Tuning a minibinder for a STAS/SEC14 domain protein

The target is a STAS/SEC14 domain-containing protein from Pseudomonadota.

Target sequence: MITTDIMPERVEMRAYGTVTLSDCKAFEEASNYRVLFNRPIDLLLDLRSMTGYSLDVAIEEWRYARAHPSDFRRIAVLTDDQFVTWGAWFSQFVVDADIRIFETERAARRWLDDNSLLEESGSTLH

Starting binder: DDDERVRRALVSAGQLLSKALDILRRRRENGEEDEEDDERLVALVVDGFSTARETIERVRRRQ

This is the structural model for those sequences.
């Protein structure tokens, strides 16, 4: 199950339990809608309460990412799971976005809200 | 022991990821990208992650 919030600055998605293909399609629809107004957009992906997903979900998200390589500027992934972290790094191969992993929502929001180009040059390993 | 089993599962999954990325990168450099072949690599990585996660959960369940 997921929840999706479409905001002026970003799309926020939160996953709970098992993520289904229907959940993926709902996220993609929200992202596609938001991108109509401008691109690239930012994403907050809260995966801390995700417990699983099927292979067809992983393939669908790979296909979506590959088809939309320039839609995203910054993707903050909220997780403490090693395999979710590795999945995010794997996805970095097909998208132009800057993907970073955070354990806390506060740190993720701080990074997404930061419009300073100078702060990225020497201090961000989030 | 249990710590070594967890470590081996993580190392194995990480090596699979690293190998898959090397193959994808090489295909891109050589102009040999193919959607179906690339998706097979994704499937292998996801399956490897599932296997490693299952092993780790089994060890932790015994604790």
């Amino acid at each position: 199950m997921i929840t999706t919030d479409i905001m002026p600055e970003r799309v926020e998605m939160r996953a709970y339990g098992t993520v289904t293909l229907s959940d993926c399609k709902a996220f993609e629809e929200a992202s596609n809608y938001r991108v109509l107004f401008n691109r690239p957009i930012d994403l907050l992906l809260d995966l801390r309460s995700m417990t699983g997903y099927s292979l067809d979900v992983a393939i669908e998200e790979w296909r979506y990412a590959r088809a939309h390589p320039s839609d995203f500027r910054r993707i903050a992934v909220l997780t403490d799971d090693q395999f979710v972290t590795w999945g995010a790094w794997f996805s970095q191969f097909v998208v132009d976005a800057d993907i970073r992993i955070f354990e806390t929502e506060r740190a993720a929001r701080r990074w997404l809200d930061d419009n300073s180009l100078l702060e990225e040059s020497g201090s961000t390993l989030h | 022991d249990d710590d070594e089993r967890v470590r081996r599962a993580l190392v194995s999954a990480g090596q699979l990821l690293s190998k898959a990325l090397d193959i994808l990168r090489r295909r891109r450099e050589n102009g040999e990208e193919d959607e179906e072949d690339d998706e097979r690599l994704v499937a292998l990585v996801v399956d490897g992650f599932s296997t490693a996660r299952e092993t780790i959960e089994r060890v932790r369940r015994r604790q």

All structures and binding effects here are computed, not measured, and may be mistaken.

What does A43F + V45F do to the starting design? On the binder's second helix, Ala43 touches the target's Leu55 and Val45 touches its Phe90.

Result: The variant ranks far lower, and no reliable complex is predicted. Two bulky rings replacing small side chains may leave the helix too little room to settle against the target.

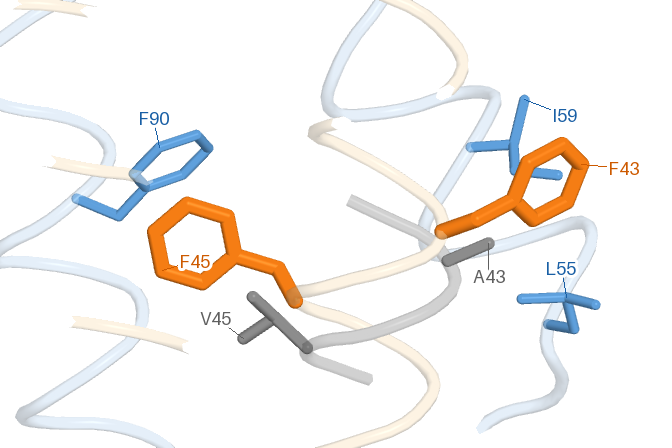
A43F + V45F near the target's Leu55, Ile59 and Phe90, with old side chains gray, new ones orange and target residues blue. Dashes in these pictures mark polar contacts in a single prediction; the text goes by what most predictions agree on, which may be fewer bonds.

How does F49I + R53V fare? Further along that helix, Phe49 lies against the target's Phe83 and Trp86, while Arg53 touches Phe83 and forms a salt bridge with the target's Asp81.

Result: It underperforms badly in silico, with the binder's placement uncertain. The pair gives up both an aromatic ring and a positive charge, and either loss could be responsible.

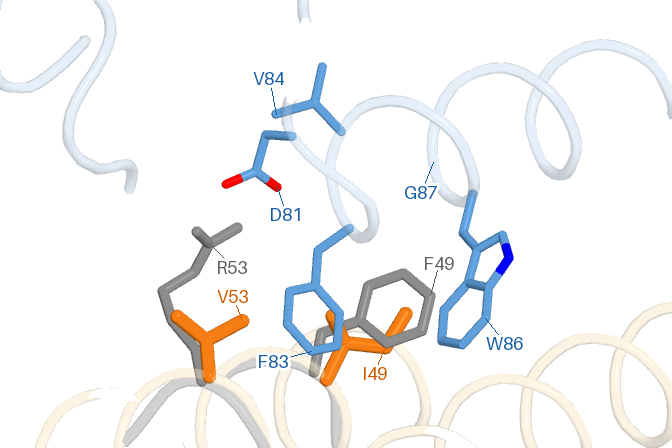
F49I + R53V overlaid on the baseline pose, near the target's Asp81, Phe83 and Trp86.

What about L17T + T51E? Leu17, on the binder's first helix, meets the target's Trp86 and Phe90. Thr51, on the second, makes no consistent contact.

Result: This design ranks far higher and becomes the baseline. Thr17 keeps both partners and adds the target's Trp89, while Glu51 stays out of the interface. The binder's Ala20 now reaches Phe90 and its Leu21 trades Phe93 for Trp89, though its Leu24 loses Trp62 and its Val42 loses Ile59. A smaller residue at 17 may let the helix reseat among the target's rings, but a contribution from Glu51 cannot be excluded.

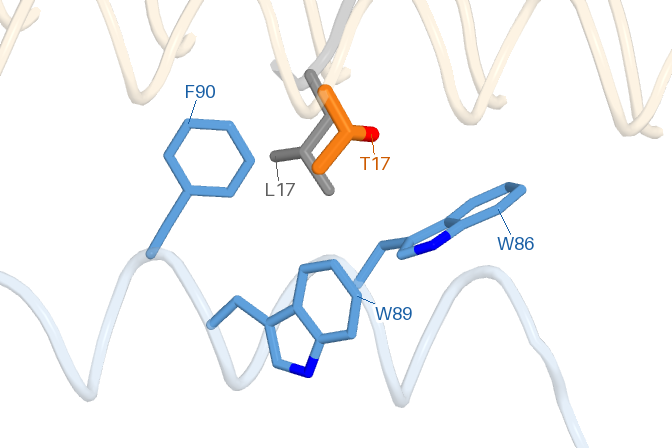
L17T beside the target's Trp86, Trp89 and Phe90.

Where does R28Q + E39S land? The binder's Arg28 rests on the target's Phe93 and hydrogen bonds to its backbone. Glu39, on the second helix, touches the target's Ile59 and forms a salt bridge with its Arg63.

Result: Far below the baseline, without a dependable binding pose. Serine is too short and lacks the charge to replace Glu39, and glutamine may cover Phe93 less well than arginine.

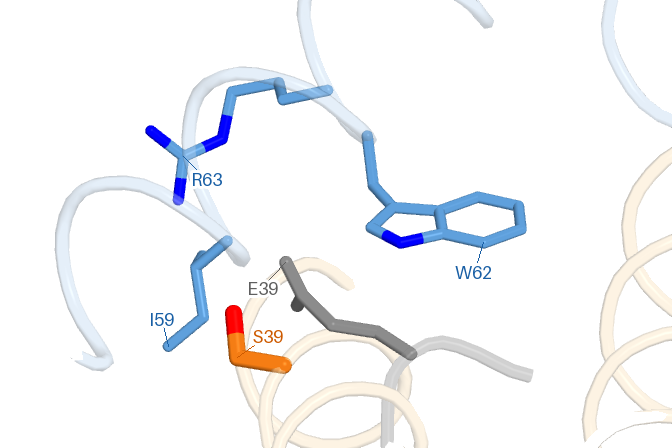
E39S near the target's Ile59, Trp62 and Arg63.

What happens with L10I + R28S? Leu10, early in the first helix, touches the target's Phe83, and Arg28 meets its Phe93 at the helix's other end.

Result: The ranking drops sharply and the complex is poorly defined. Serine probably cannot reach Phe93 as arginine does, although isoleucine's different branching may also matter.

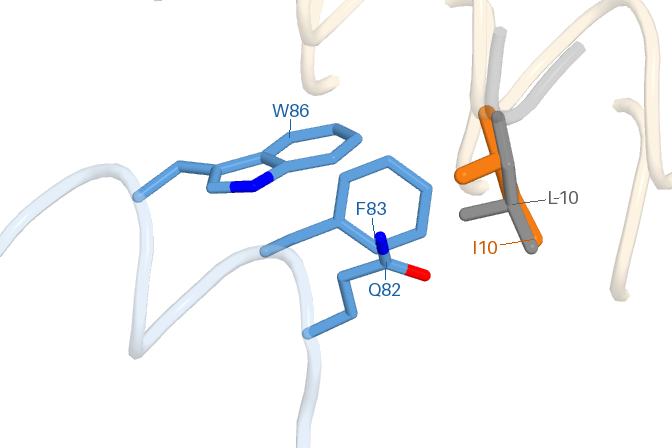
L10I near the target's Gln82, Phe83 and Trp86.

How does L24S + V46I compare? The binder's Leu24 contacts the target's Phe90 and Phe93, and on the neighboring helix Val46 sits against the target's Leu55 and Ala58.

Result: It ranks much lower, with no trustworthy placement. Serine puts a small polar group at a hydrophobic site, and the extra carbon of isoleucine could crowd a snug one.

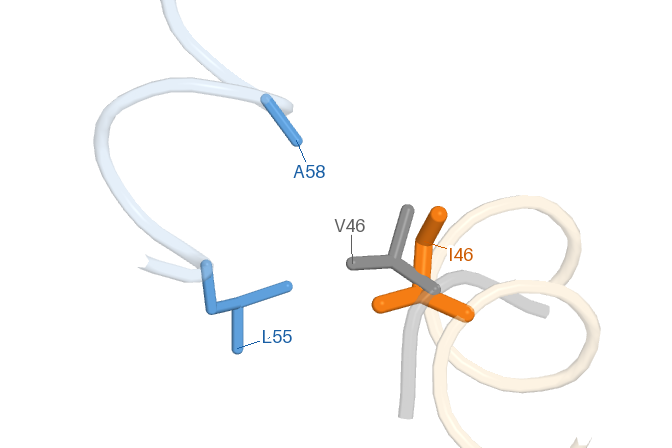
V46I overlaid on the baseline pose, beside the target's Leu55 and Ala58.

What comes of R28I + E35Q? Besides Arg28 and its hold on the target's Phe93, this changes the binder's Glu35, which forms a salt bridge with the target's Arg66.

Result: The pair underperforms by a wide margin in silico, and its pose is unresolved. Isoleucine has no side-chain hydrogen bond donor and glutamine has no charge, so two polar anchors are probably weakened together.

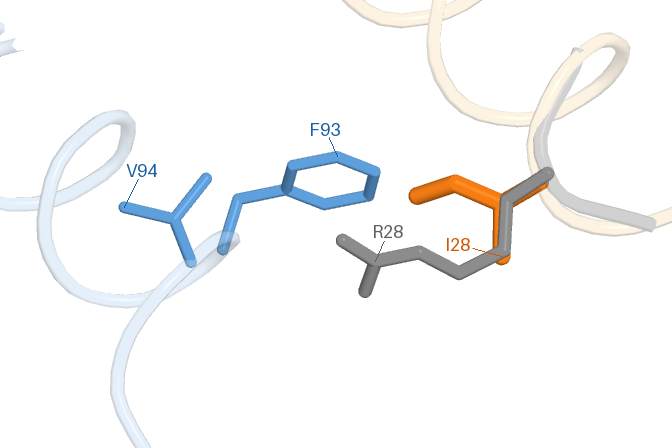
R28I overlaid on the baseline pose, near the target's Phe93 and Val94.

What is the effect of E39I + F49I? The binder's Glu39 meets the target's Ile59 and Arg63, and its Phe49 meets the target's Phe83 and Trp86.

Result: A steep fall in rank, with no convincing complex. Isoleucine is hydrophobic, but offers neither a charge for Arg63 nor a flat face for the aromatic pair, which may explain the drop.

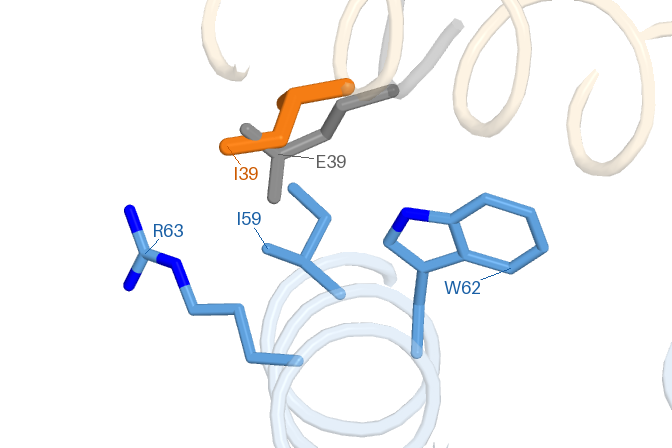
E39I near the target's Ile59, Trp62 and Arg63.

How does the binder respond to A52E + R53I? Both Ala52 and Arg53 touch the target's Phe83, and Arg53 also pairs with its Asp81.

Result: This variant ranks far lower and cannot be placed with confidence. It removes a positive charge and adds a negative one near Asp81, plausibly turning attraction into repulsion.

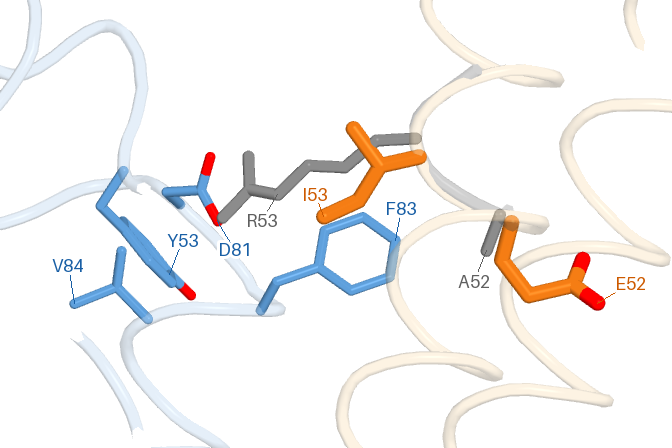
A52E + R53I overlaid on the baseline pose, near the target's Asp81 and Phe83.

What does L10Y + F49H bring? The binder's Leu10 and Phe49 contact the target's Phe83 from different helices, and Phe49 also touches its Trp86.

Result: It outperforms the baseline in silico and takes its place. Tyr10 keeps Phe83 and adds the target's Gln82, while His49 retains both partners. The binder's Val42 gains contact with Phe90, and its Arg25 eases away from Phe93. Tyrosine probably covers more surface, and histidine preserves a flat ring where isoleucine did not, but their contributions cannot be separated.

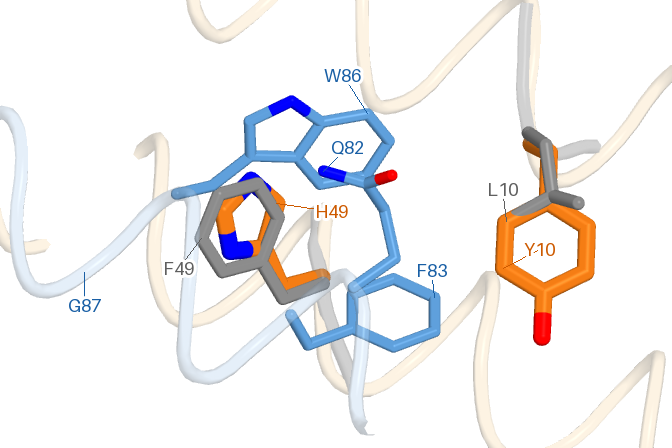
L10Y + F49H beside the target's Gln82, Phe83 and Trp86.

Where does G14F + E39Y rank? Gly14, on the first helix, only grazes the target's Trp86, while Glu39 touches its Ile59 and pairs with its Arg63.

Result: Much lower than the baseline. Phe14 reaches the target's Trp86 and Trp89, and Tyr39 lies against its Trp62 and Arg63, but the salt bridge is gone. The added contacts apparently cannot make up for the lost charge, or the bulk itself may be a problem.

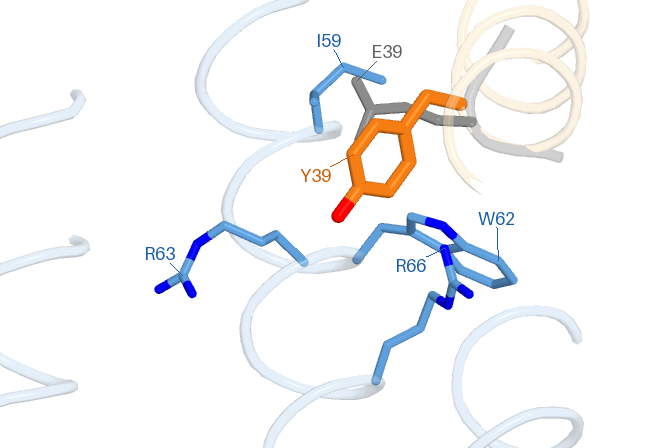
E39Y near the target's Trp62 and Arg63.

What happens under L24A + R53Y? The binder's Leu24 covers the target's Phe90 and Phe93, and its Arg53 engages the target's Asp81 and Phe83.

Result: The design underperforms heavily in silico, leaving the binding mode in doubt. Alanine likely leaves a gap over the rings, and tyrosine, like valine and isoleucine before it, cannot form a salt bridge with Asp81.

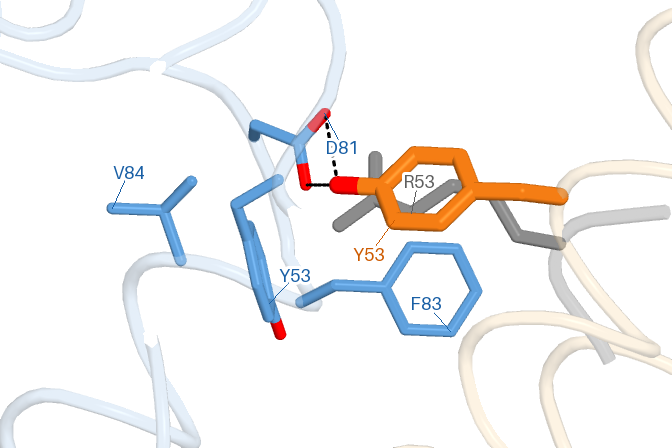
R53Y near the target's Asp81 and Phe83.

How about R25L + I56N? Arg25, on the first helix, just brushes the target's Phe93. Ile56, late in the second, rests on its Phe83.

Result: It ranks far lower, and no well-defined complex emerges. Since Arg25 makes so little contact, the likelier cause is polar asparagine replacing a hydrophobic partner of Phe83, though neither mutation is tested alone.

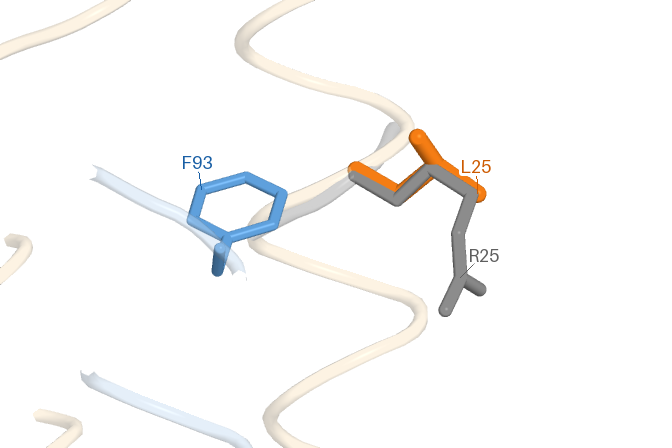
R25L overlaid on the baseline pose, beside the target's Phe93.

What does L24F + R28Q change? The binder's Leu24 touches the target's Phe90 and Phe93, and its Arg28 both leans on Phe93 and bonds to that residue's backbone.

Result: The ranking falls a long way. Phe24 keeps both partners and adds the target's Trp62. Gln28 preserves the hydrogen bond but not the packing against Phe93, and the binder's Val42 loses Phe90. The larger ring may displace its neighbors, or the hydrogen bond alone may be a poor substitute for arginine.

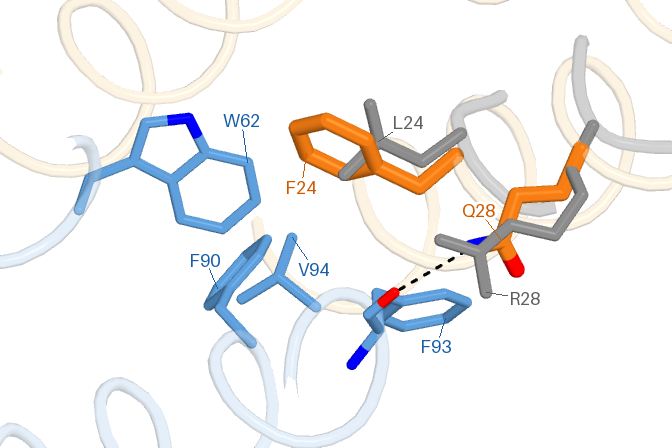
L24F + R28Q near the target's Trp62, Phe90 and Phe93.

How does G14A + E39F perform? The binder's Gly14 sits at the edge of the target's Trp86, and its Glu39 meets the target's Ile59 and Arg63.

Result: It ranks lower. Ala14 makes fuller contact with Trp86, and Phe39 touches both of glutamate's partners without the salt bridge. Every replacement of Glu39 has come with a drop, which suggests its charge matters.

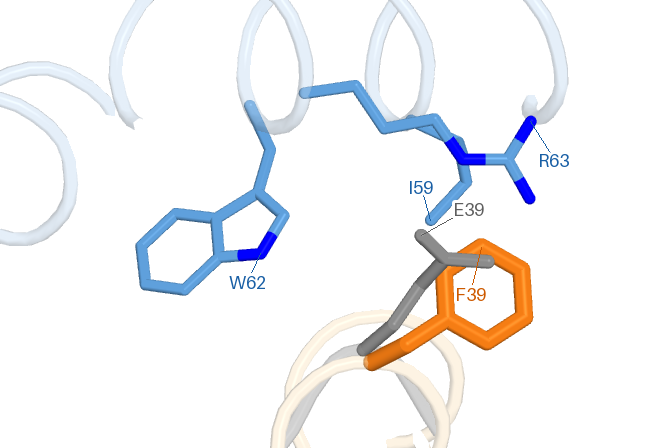
E39F beside the target's Ile59 and Arg63.

What follows from Y10E + E35D? The binder's Tyr10 lies against the target's Gln82 and Phe83, and its Glu35 pairs with the target's Arg66.

Result: The variant underperforms the baseline in silico. Asp35 keeps the salt bridge, whereas Glu10 loses both partners and only skims the target's Trp86. That points to position 10 as the more probable cause.

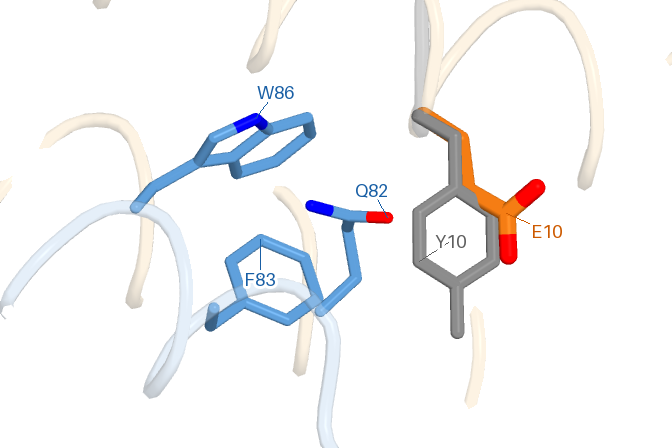
Y10E near the target's Gln82, Phe83 and Trp86.

How does E33Q + V45A turn out? Glu33, in the loop between the binder's helices, lightly touches the target's Phe93, and Val45 contacts its Phe90.

Result: This one ranks lower. Gln33 drifts clear of the target, Ala45 still meets Phe90, and new contacts appear, including a salt bridge from the binder's Glu39 to the target's Arg66. The contacts do not explain the drop, though alanine may fill the space less well.

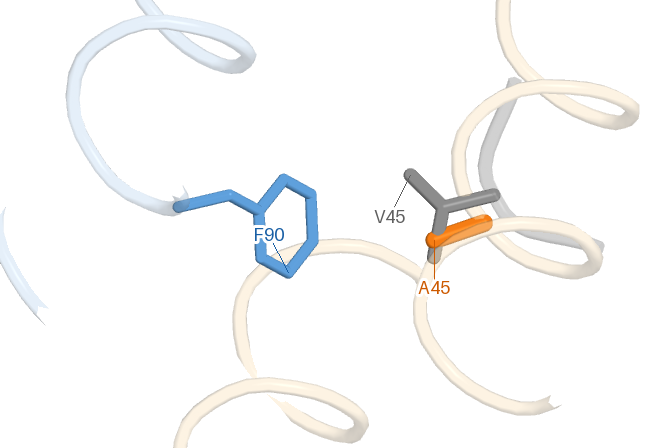
V45A beside the target's Phe90.

What does A13G + L21A do? On the first helix, Ala13 touches the target's Trp86, and Leu21 touches its Trp89 and Phe90.

Result: It underperforms severely in silico. Gly13 hardly reaches Trp86. Ala21 keeps its partners and adds the target's Phe93, but the binder's Leu24 and Arg28 lose their packing against that ring. Trimming both side chains may shift the helix, and glycine also tends to destabilize helices.

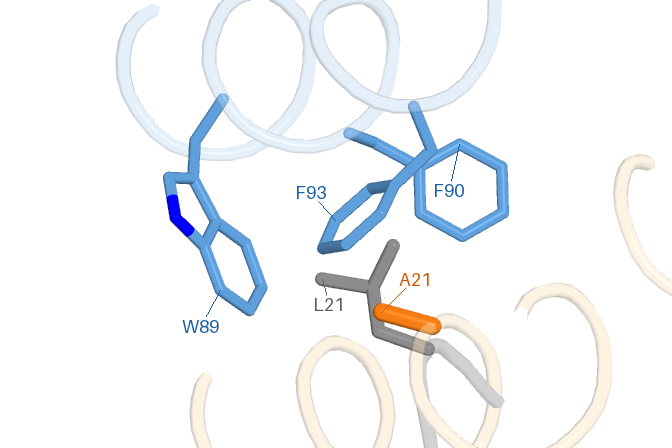
L21A near the target's Trp89, Phe90 and Phe93.

And what of L21K + E33A? The binder's Leu21 sits against the target's Trp89 and Phe90, while Glu33 in the loop is only in faint contact with the target's Phe93.

Result: The design ranks far lower. Lys21 touches Trp89 and Phe93 but loses Phe90, as does the binder's Val42, and Ala33 makes no lasting contact. A charged, flexible side chain probably fits this aromatic patch less well than leucine.

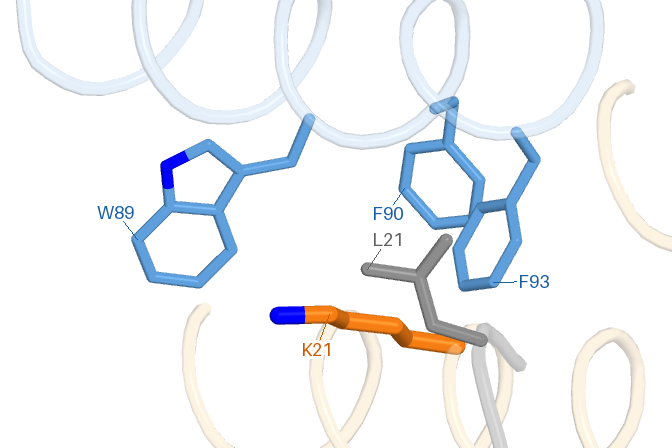
L21K near the target's Trp89, Phe90 and Phe93.

The best design overall is the baseline from round ten, carrying L10Y + L17T + F49H + T51E. It ranks far higher than the start, and its interface is predicted with confidence.

Final binder: DDDERVRRAYVSAGQLTSKALDILRRRRENGEEDEEDDERLVALVVDGHSEARETIERVRRRQ

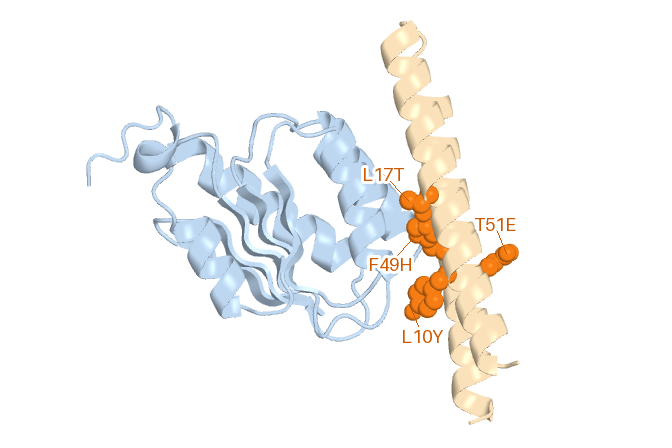
The final complex, with the target pale blue, the binder pale orange and side chains changed from the start as orange spheres.

Every mutation came in a pair, so lessons about single positions are inferences. The predictions favor close-fitting cover for the target's aromatic residues. Around its Phe83 and Trp86, that means binder rings at 10 and 49, alanines at 13 and 52, and hydrophobic Ile56. Across its Trp86, Trp89, Phe90 and Phe93, it means a compact Thr17 and Ala20 alongside leucines at 21 and 24. Binder valines at 42, 45 and 46 fill in against the target's Trp62, Phe90, Leu55 and Ala58.

Around that core, the predictions favor acidic binder residues at 35 and 39 facing the target's Arg66 and Arg63, Arg53 facing its Asp81, and Arg28 against its Phe93. They disfavor giving up those charges, shrinking the leucines or swapping them for polar residues, putting isoleucine at 49, and adding bulky rings at 14, 24, 43 or 45, even where those rings make new contacts.